# Designing a minibinder for TsaE, mutant by mutant

The target is TsaE from Bacillaceae, a protein involved in making the tRNA modification threonylcarbamoyladenosine.

Target sequence: MSQFQFVSRSTEETMGIAERLGQEAEAGDLFALDGDLGAGKTHFSKGLAKGLGVEAMVNSPTFTILKVYNGRLPFYHIDAYRLDENEEEELGLDEYMDGDGVTAVEWAGNLQTQLPSRRVIITFKRTAEQERELIVCTDNTRFEQIFKEFTD

Starting 94-residue binder: SMSLEELKREYRRLARAYFDATGELMNLADMGELTKKQLARLKKEILGILNQMKEVAEAVPDEHKGYRERFLKYVRKQTKENKKYIRKLEKELA

Predicted complex (target, then binder):
């Protein structure tokens, strides 16, 4: 598993990085987004969706757990913050995560199933008001050149 | 009658349709493009799918009543939240 580490200095930069990833994403790719409240997970999800050509206003799922958007591929936005362990199985969330679209999971540490092999795990650490440190762990090689560009 | 595994598969199929329909409703509402006609159609579709999910859950036999109650819990929560959300949208479009 490769690791990359870099700093985003603004919300716009965080969304821009994610947009680049969304432009390259393929079916079955999953972005697991972890970090404290306000750390940038939702902004990253918005950037991914924009890169996929999603025209909707992307917001974290509220009561549904999962929201489906349509861009170049289906975009599955999952917020596992309040996910009941039974709901994961009942709703068959693993079928979306390893399926025909691109998935963003906020609070992925709450999932009980093992993430698919094409997962990209991104941990956000707030270092200033709009500044974030992003730590990326992945075996998915599709995005390596993009991450290297930001690592310096 | 359907086995537990067949009922779980049908429940998941209906859940996908539910996510598609709620996604469409939320997208149209968020973009400011939702019409009264679309809201009426999506309301009927969403509540109809939730009722079908309820019927699937209710078909789970008593030997698996834990699964039945789990499925019903999600459906009841979603039904309550959708009725609240749709009522809000109906007022906004009135």
């Amino acid at each position: 598993m490769s690791q990359f580490q870099f700093v985003s200095r603004s919300t716009e930069e965080t969304m821009g990085i994610a947009e680049r990833l969304g432009q390259e994403a393929e079916a079955g790719d999953l972005f697991a987004l972890d970090g404290d409240l306000g750390a940038g997970k939702t902004h990253f999800s918005k950037g991914l969706a924009k890169g996929l050509g999603v025209e909707a206003m992307v917001n974290s799922p509220t009561f549904t757990i999962l929201k489906v958007y349509n861009g170049r591929l289906p975009f599955y936005h999952i917020d596992a913050y309040r996910l009941d362990e039974n709901e994961e199985e009942e709703l068959g969330l693993d079928e979306y995560m390893d399926g025909d679209g691109v998935t963003a999971v906020e609070w992925a540490g709450n999932l009980q199933t093992q993430l698919p092999s094409r997962r990209v795990i991104i941990t956000f650490k707030r270092t200033a008001e709009q500044e974030r440190e992003l730590i990326v762990c992945t075996d998915n090689t599709r995005f390596e050149q993009i991450f290297k560009e930001f690592t310096d | 009658s359907m086995s537990l595994e067949e009922l779980k598969r049908e429940y998941r199929r209906l859940a996908r349709a539910y996510f598609d329909a709620t996604g469409e409703l939320m997208n149209l509402a968020d973009m400011g493009e939702l019409t009264k006609k679309q809201l009426a159609r999506l309301k009927k579709e969403i509540l109809g799918i939730l009722n079908q999910m309820k019927e699937v859950a209710e078909a789970v036999p008593d030997e698996h009543k834990g699964y039945r109650e789990r499925f019903l819990k999600y459906v009841r929560k979603q039904t309550k939240e959708n009725k609240k959300y749709i009522r809000k949208l109906e007022k906004e479009l009135a």

The site on TsaE combines hydrophobic residues, including F63, L66, L91 and Y96, with an acidic stretch containing D84, E87, E89, E90 and E95. The binder meets it with helices 1 and 3. All structures and binding effects described here are computed, not measured in a laboratory. Each mutant is made from, and compared with, the best design so far, called the parent.

## 1. D30N+R70Y

Introducing D30N+R70Y into the binder lowers its predicted affinity. On helix 1, N30 keeps the aspartate's contact with target M57. On helix 3, Y70 still lies against target N86 and E90 but cannot form the arginine's salt bridges to E89 and E90. Either replacement could be responsible, and neither is kept.

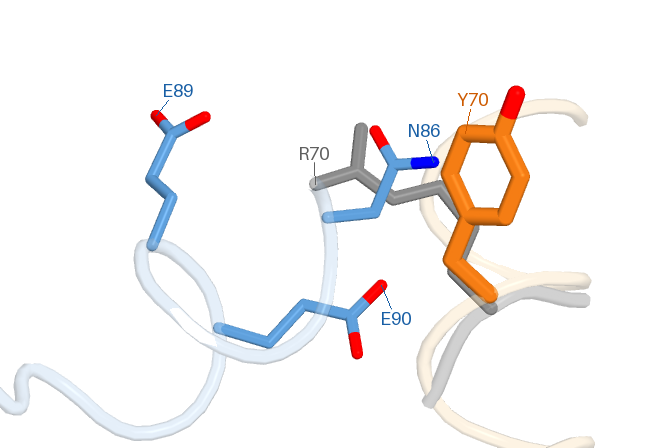
R70Y beside target N86, E89 and E90, with the old side chain gray, the new one orange and target residues blue. Only one of the repeated predictions is pictured each time, with dashes for its possible hydrogen bonds; only those that persist from model to model count as bonds in the text.

## 2. K8N+R16M

The binder bearing K8N+R16M is predicted to stick far less well than the parent. On helix 1, position 8 gives up a salt bridge to target E89 and only grazes E90. M16 still touches target Y96 but loses the arginine's packing and hydrogen bond with Y76. Binder N27 gains a hydrogen bond to target K67, apparently too little to compensate. The parent stays.

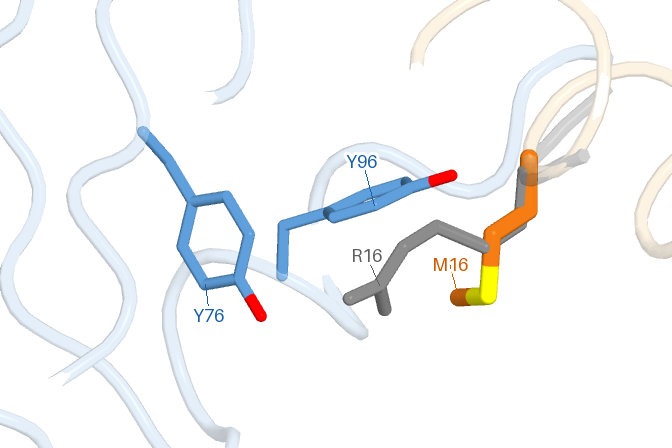
R16M beside target Y76 and Y96.

## 3. F19Y+E81D

If F19Y+E81D goes ahead, the parent is expected to remain much the better binder. Its F19, on helix 1, nestles among target T64, L66, L91 and Y96, while its E81, on helix 3, touches target F63. The mutant has no reliable modelled position. An added hydroxyl may suit that largely hydrophobic patch poorly, though shortening residue 81 could also matter.

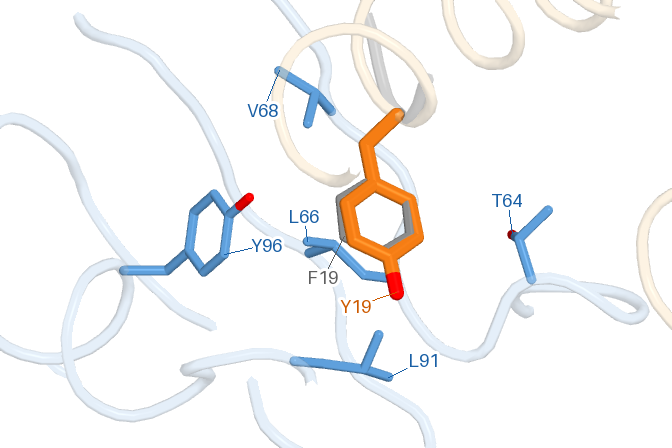
F19Y among target T64, L66, V68, L91 and Y96.

## 4. Y11E

Here is the call for Y11E: predicted binding is sharply down. The parent's tyrosine, on helix 1, rests against target E90, whereas the mutant cannot be placed with confidence. This lone replacement removes a broad ring and puts negative charge near the acidic stretch, so lost packing and repulsion are both plausible causes. The binder keeps Y11.

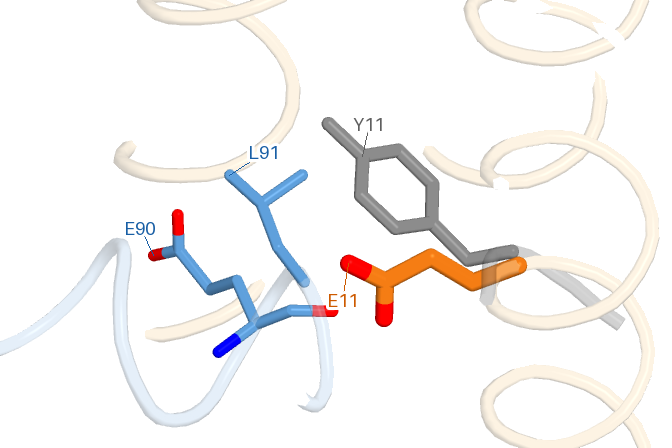
Y11E laid onto the parent's pose, with target E90 and L91.

## 5. Y18R

In the Y18R mutant, predicted recognition of the target is better. On helix 1, packing against target T64 becomes a hydrogen bond, suggesting that a flexible arginine fits beside this polar loop residue better than a tyrosine ring. Elsewhere, binder T22 meets target F63, binder M26 meets target T64, and binder K77 pairs with target D84. Contacts with target A56 and the hydrogen bond to target Y76 are lost. The gain may therefore reflect a wider adjustment. This mutant becomes the parent.

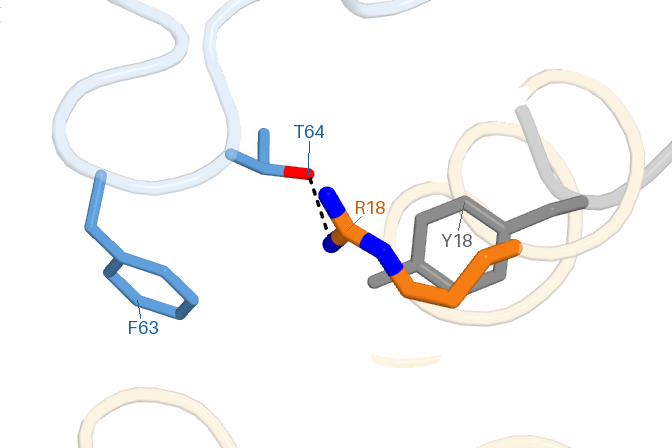
Y18R beside target F63 and T64.

## 6. R70L+Q78Y

For the R70L+Q78Y mutant, the computed strength of binding shrinks greatly, and no dependable complex emerges. In the parent, R70 touches target N86 and forms a salt bridge with target E90, while Q78, also on helix 3, hydrogen-bonds to the backbone of target F63. Leucine offers no polar group, and tyrosine may be too bulky to replace the glutamine. Both replacements are dropped.

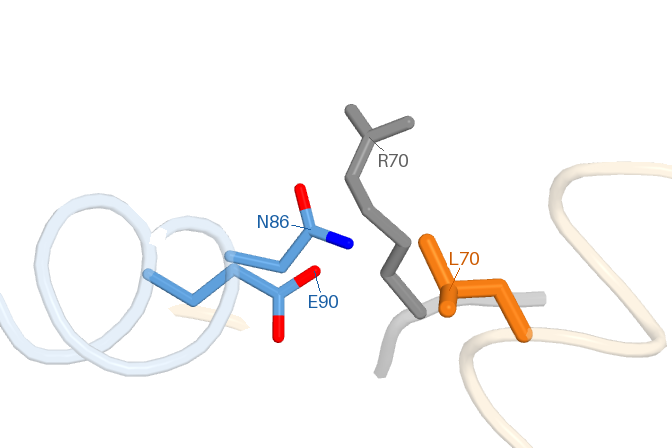
R70L beside target N86 and E90.

## 7. L4F+K77R

Introducing L4F+K77R raises the binder's predicted affinity. Position 4, on helix 1, makes no lasting target contact before or after. On helix 3, R77 keeps the lysine's salt bridges to target D84 and E87, and its broad guanidinium group may span the two acids more comfortably. Binder R12 also gains a salt bridge to target E89, and binder Y67 reaches target E90. Neither replacement can be credited alone, and both carry forward.

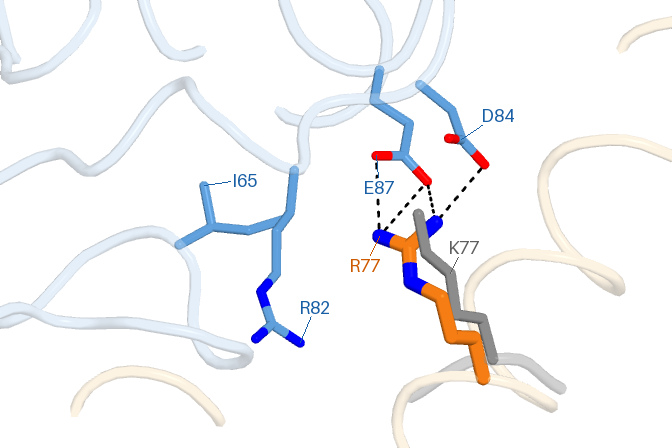
K77R with target I65, R82, D84 and E87.

## 8. R16P+D30L

The binder bearing R16P+D30L is expected to hold the target far more weakly than the parent, and its placement is uncertain. The parent's R16 lies against target Y96, and its D30 hydrogen-bonds to target N59. Proline probably disturbs helix 1, and a leucine side chain cannot make that hydrogen bond. The parent is retained.

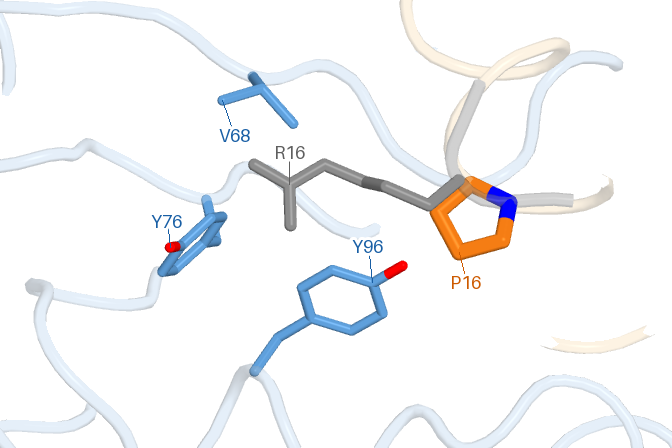
R16P laid onto the parent's pose, with target V68, Y76 and Y96.

## 9. R70K+E81S

If R70K+E81S is made, the parent is predicted to remain the stronger binder by far. Although still positive, K70 only packs against target E90, losing the salt bridge and the contact with target N86. The short S81 scarcely reaches target F63. Binder R12 also loses its salt bridge to target E89, and binder Y67 leaves target E90. These losses may add up to the large drop.

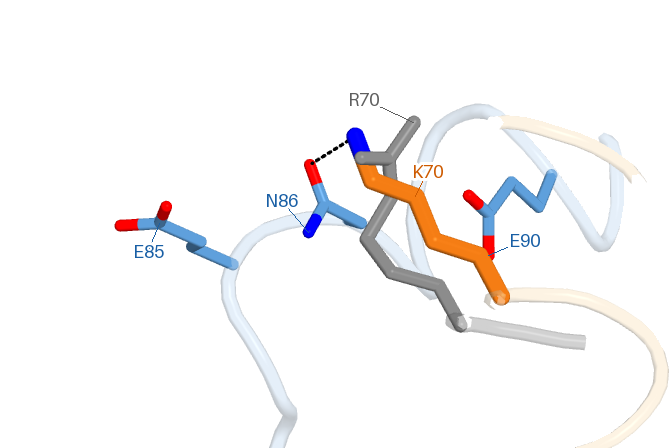
R70K beside target E85, N86 and E90.

## 10. F19R+E81I

The prediction for F19R+E81I is that binding is steeply down, with no trustworthy bound arrangement. The parent's F19 contacts target L66 and L91, and its E81 contacts target F63. Burying a charge between leucines is likely to be costly, although the isoleucine's effect cannot be separated out. Neither replacement is kept.

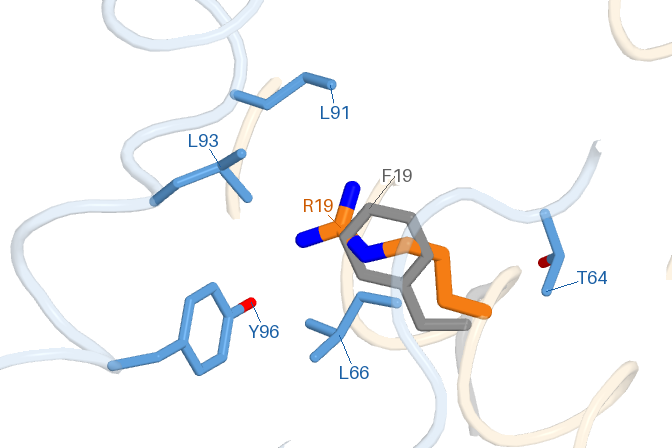
F19R laid onto the parent's pose, with target T64, L66, L91, L93 and Y96.

## 11. D20F+G23S

In the D20F+G23S mutant, modelled recognition of the target improves. On helix 1, D20 only brushes target V68, whereas F20 packs against it. G23 has no stable contact, whereas S23 touches target K67 and V68 and hydrogen-bonds to the V68 backbone. Binder N27 now bonds to that backbone too.

Binder F19 shifts from target L91 to L93 and Y96, while binder T22 leaves target F63 and binder R12 loses a bond to the target E90 backbone. Together, the replacements appear to give a target strand both hydrophobic cover and polar partners. This mutant becomes the parent.

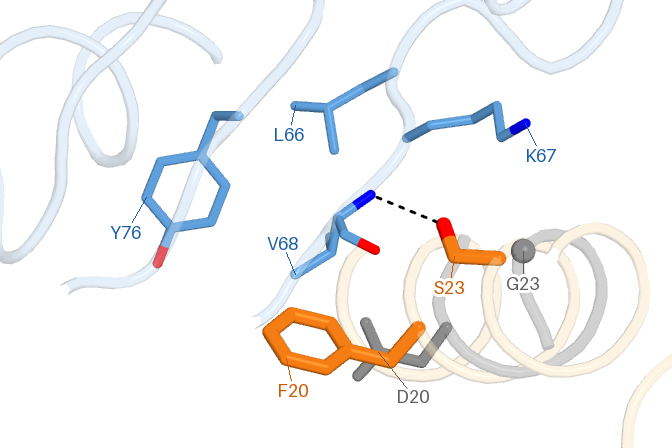
D20F+G23S with target L66, K67, V68 and Y76.

## 12. R12H+K73E

For the R12H+K73E mutant, predicted binding strength falls. On helix 1, H12 hydrogen-bonds to the backbone of target E89 and E90 but lacks the arginine's salt bridges to E89 and E95. On helix 3, both position 73 and R77 lose their salt bridges to target D84. Binder K8 picks up target E89, and binder R16 and F20 reach target Y76, but a poorer charge match to the acidic stretch may outweigh these gains. The parent stays.

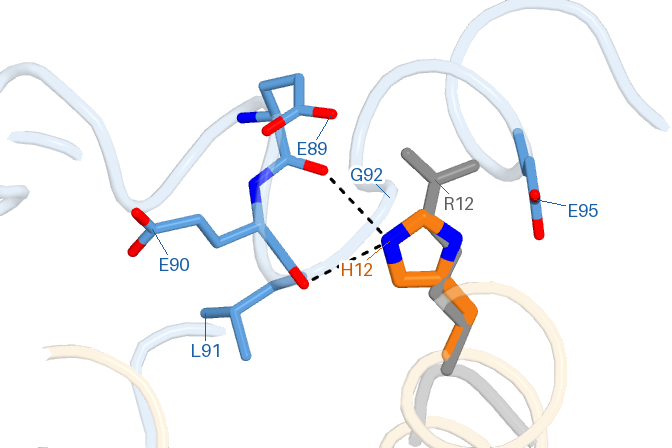
R12H with target E89, E90, L91, G92 and E95.

## 13. R18E+F19Q

Introducing R18E+F19Q greatly decreases computed affinity. Position 18 loses its hydrogen bond to target T64. Q19 still touches target L66 and hydrogen-bonds to target Y96, but the ring's packing against L93 and Y96 is gone. Binder D30 and Q78 also lose their hydrogen bonds to the target. Poorer filling of the hydrophobic patch is a likely contributor, alongside the charge reversal. Both replacements are discarded.

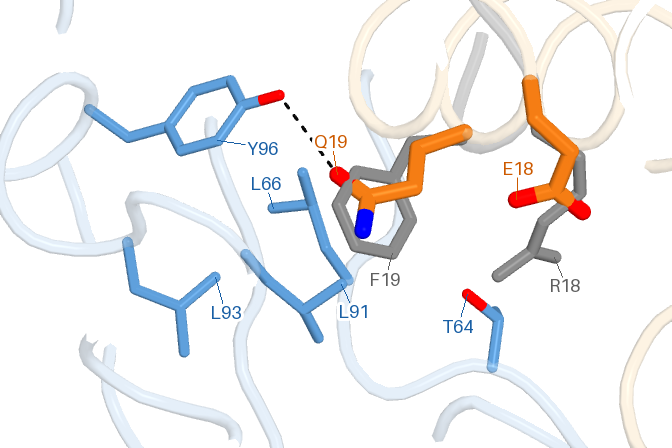
R18E+F19Q with target T64, L66, L91, L93 and Y96.

## 14. F19V+F20H

The binder bearing F19V+F20H is predicted to stick much worse than the parent. Of the phenylalanine's target partners, L66, L93 and Y96, V19 keeps only L66. H20 still meets target V68. Binder R16 gains a salt bridge to target E95, but binder Y67 and R70 stop packing against target E90. Valine may be too small despite being hydrophobic, though the more polar histidine could share the blame. The parent stands.

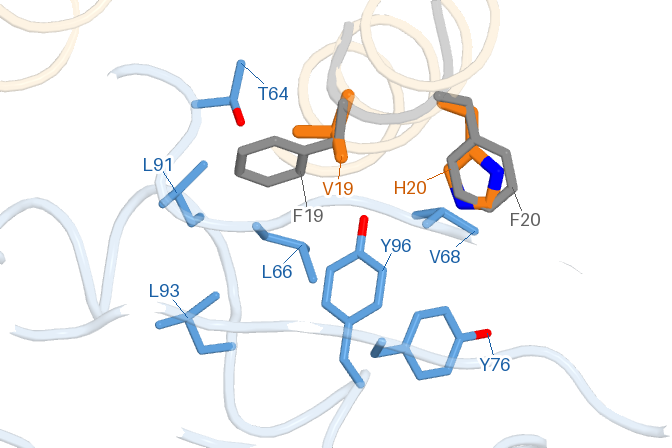
F19V+F20H with target T64, L66, V68, Y76, L91, L93 and Y96.

## 15. R12K+R18I

If R12K+R18I goes ahead, the parent is expected to be roughly matched as a binder. K12 keeps the salt bridge to target E89 but not to E95. I18 loses the hydrogen bond to target T64, while binder Y11 and F19 gain packing against target L91, perhaps in compensation. Neither arginine seems indispensable, but without a clear gain the parent stays.

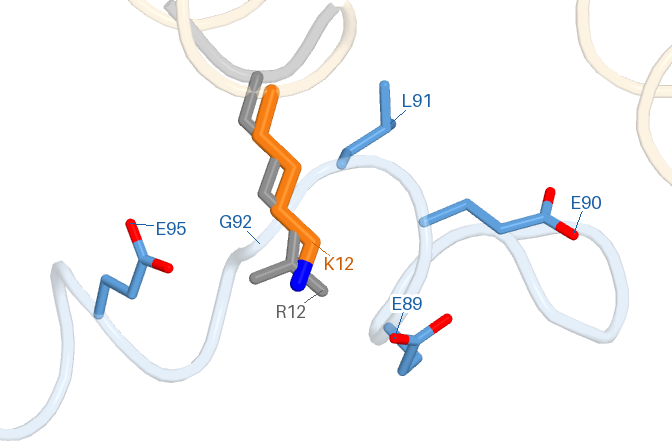
R12K with target E89, E90, L91, G92 and E95.

## 16. R70N

Here is the call for R70N: predicted binding is about flat. N70 leaves target N86 but still lies against target E90, with a hydrogen bond in place of the salt bridge. Binder K8 pairs with target E89, and binder R16 bonds to target Y76. A positive charge at position 70 thus appears unnecessary in this parent, which cautions against blaming the earlier paired replacements' losses on that salt bridge alone. The parent is kept.

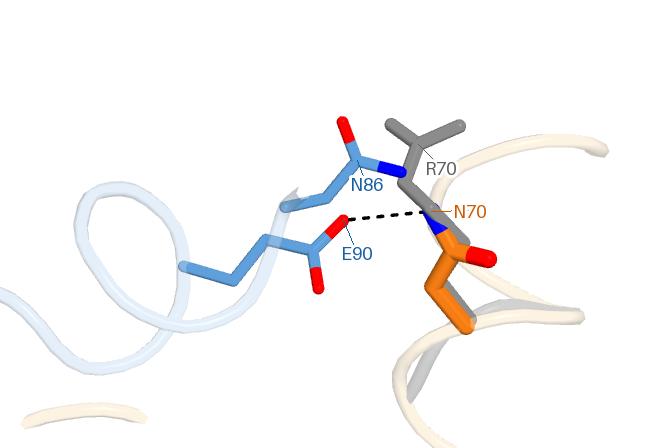
R70N beside target N86 and E90.

## 17. D30Y+K73N

In the D30Y+K73N mutant, predicted recognition is far poorer, and the binder has no well-defined position. The parent's D30 touches target M57, hydrogen-bonds to target N59 and pairs with target K67, while its K73 pairs with target D84. Removing both charges and adding a bulky ring could explain the drop. Neither replacement carries forward.

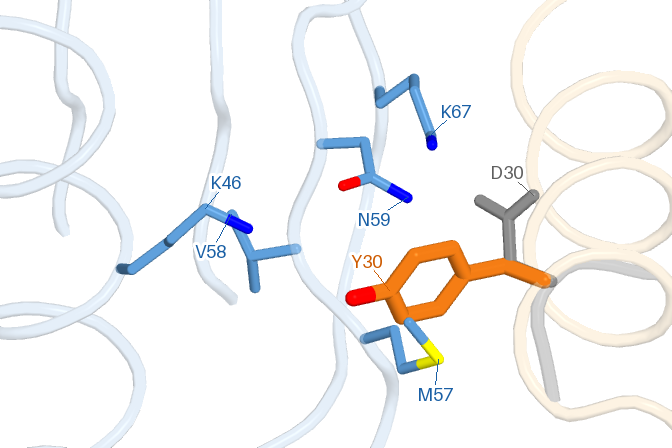
D30Y laid onto the parent's pose, with target K46, M57, V58, N59 and K67.

## What TsaE wants from a binder

The best design is mutant 11, which carries L4F+Y18R+D20F+G23S+K77R and is predicted to bind far better than the starting design.

Final sequence: SMSFEELKREYRRLARARFFATSELMNLADMGELTKKQLARLKKEILGILNQMKEVAEAVPDEHKGYRERFLKYVRRQTKENKKYIRKLEKELA

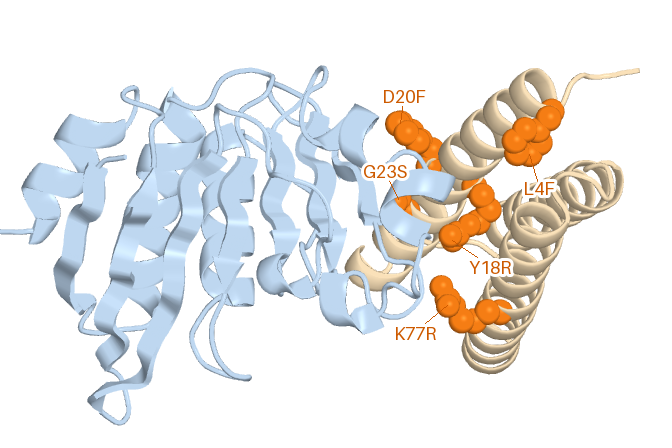
The final complex, with the target pale blue, the binder pale orange and side chains that differ from the start as orange spheres.

On binder helix 1, the predictions favor phenylalanine at position 19, against target L66, L93 and Y96. Every mutant that changes it fares much worse, although each carries a second replacement. They also favor F20 together with the small, polar S23 beside target V68, and keeping Y11 rather than an acid. Arginine beats tyrosine at binder position 18, though isoleucine is tolerated alongside R12K. Binder D30, facing target N59 and K67, appears worth retaining.

Along the target's acidic stretch, the predictions favor positive side chains at binder positions 12, 73 and 77, while position 70 accepts arginine or asparagine as a polar partner for target E90. Binder M26, Q78, E81 and Y85 surround target F63, and binder Y74 covers target E87 and L91, though no mutant isolates their contributions.

The changes to avoid in the binder, judging mostly from paired replacements, are new acids facing the acidic stretch, smaller or more polar residues at position 19, proline within helix 1, and hydrophobic or bulky groups in place of the polar contacts at positions 30, 70 and 78.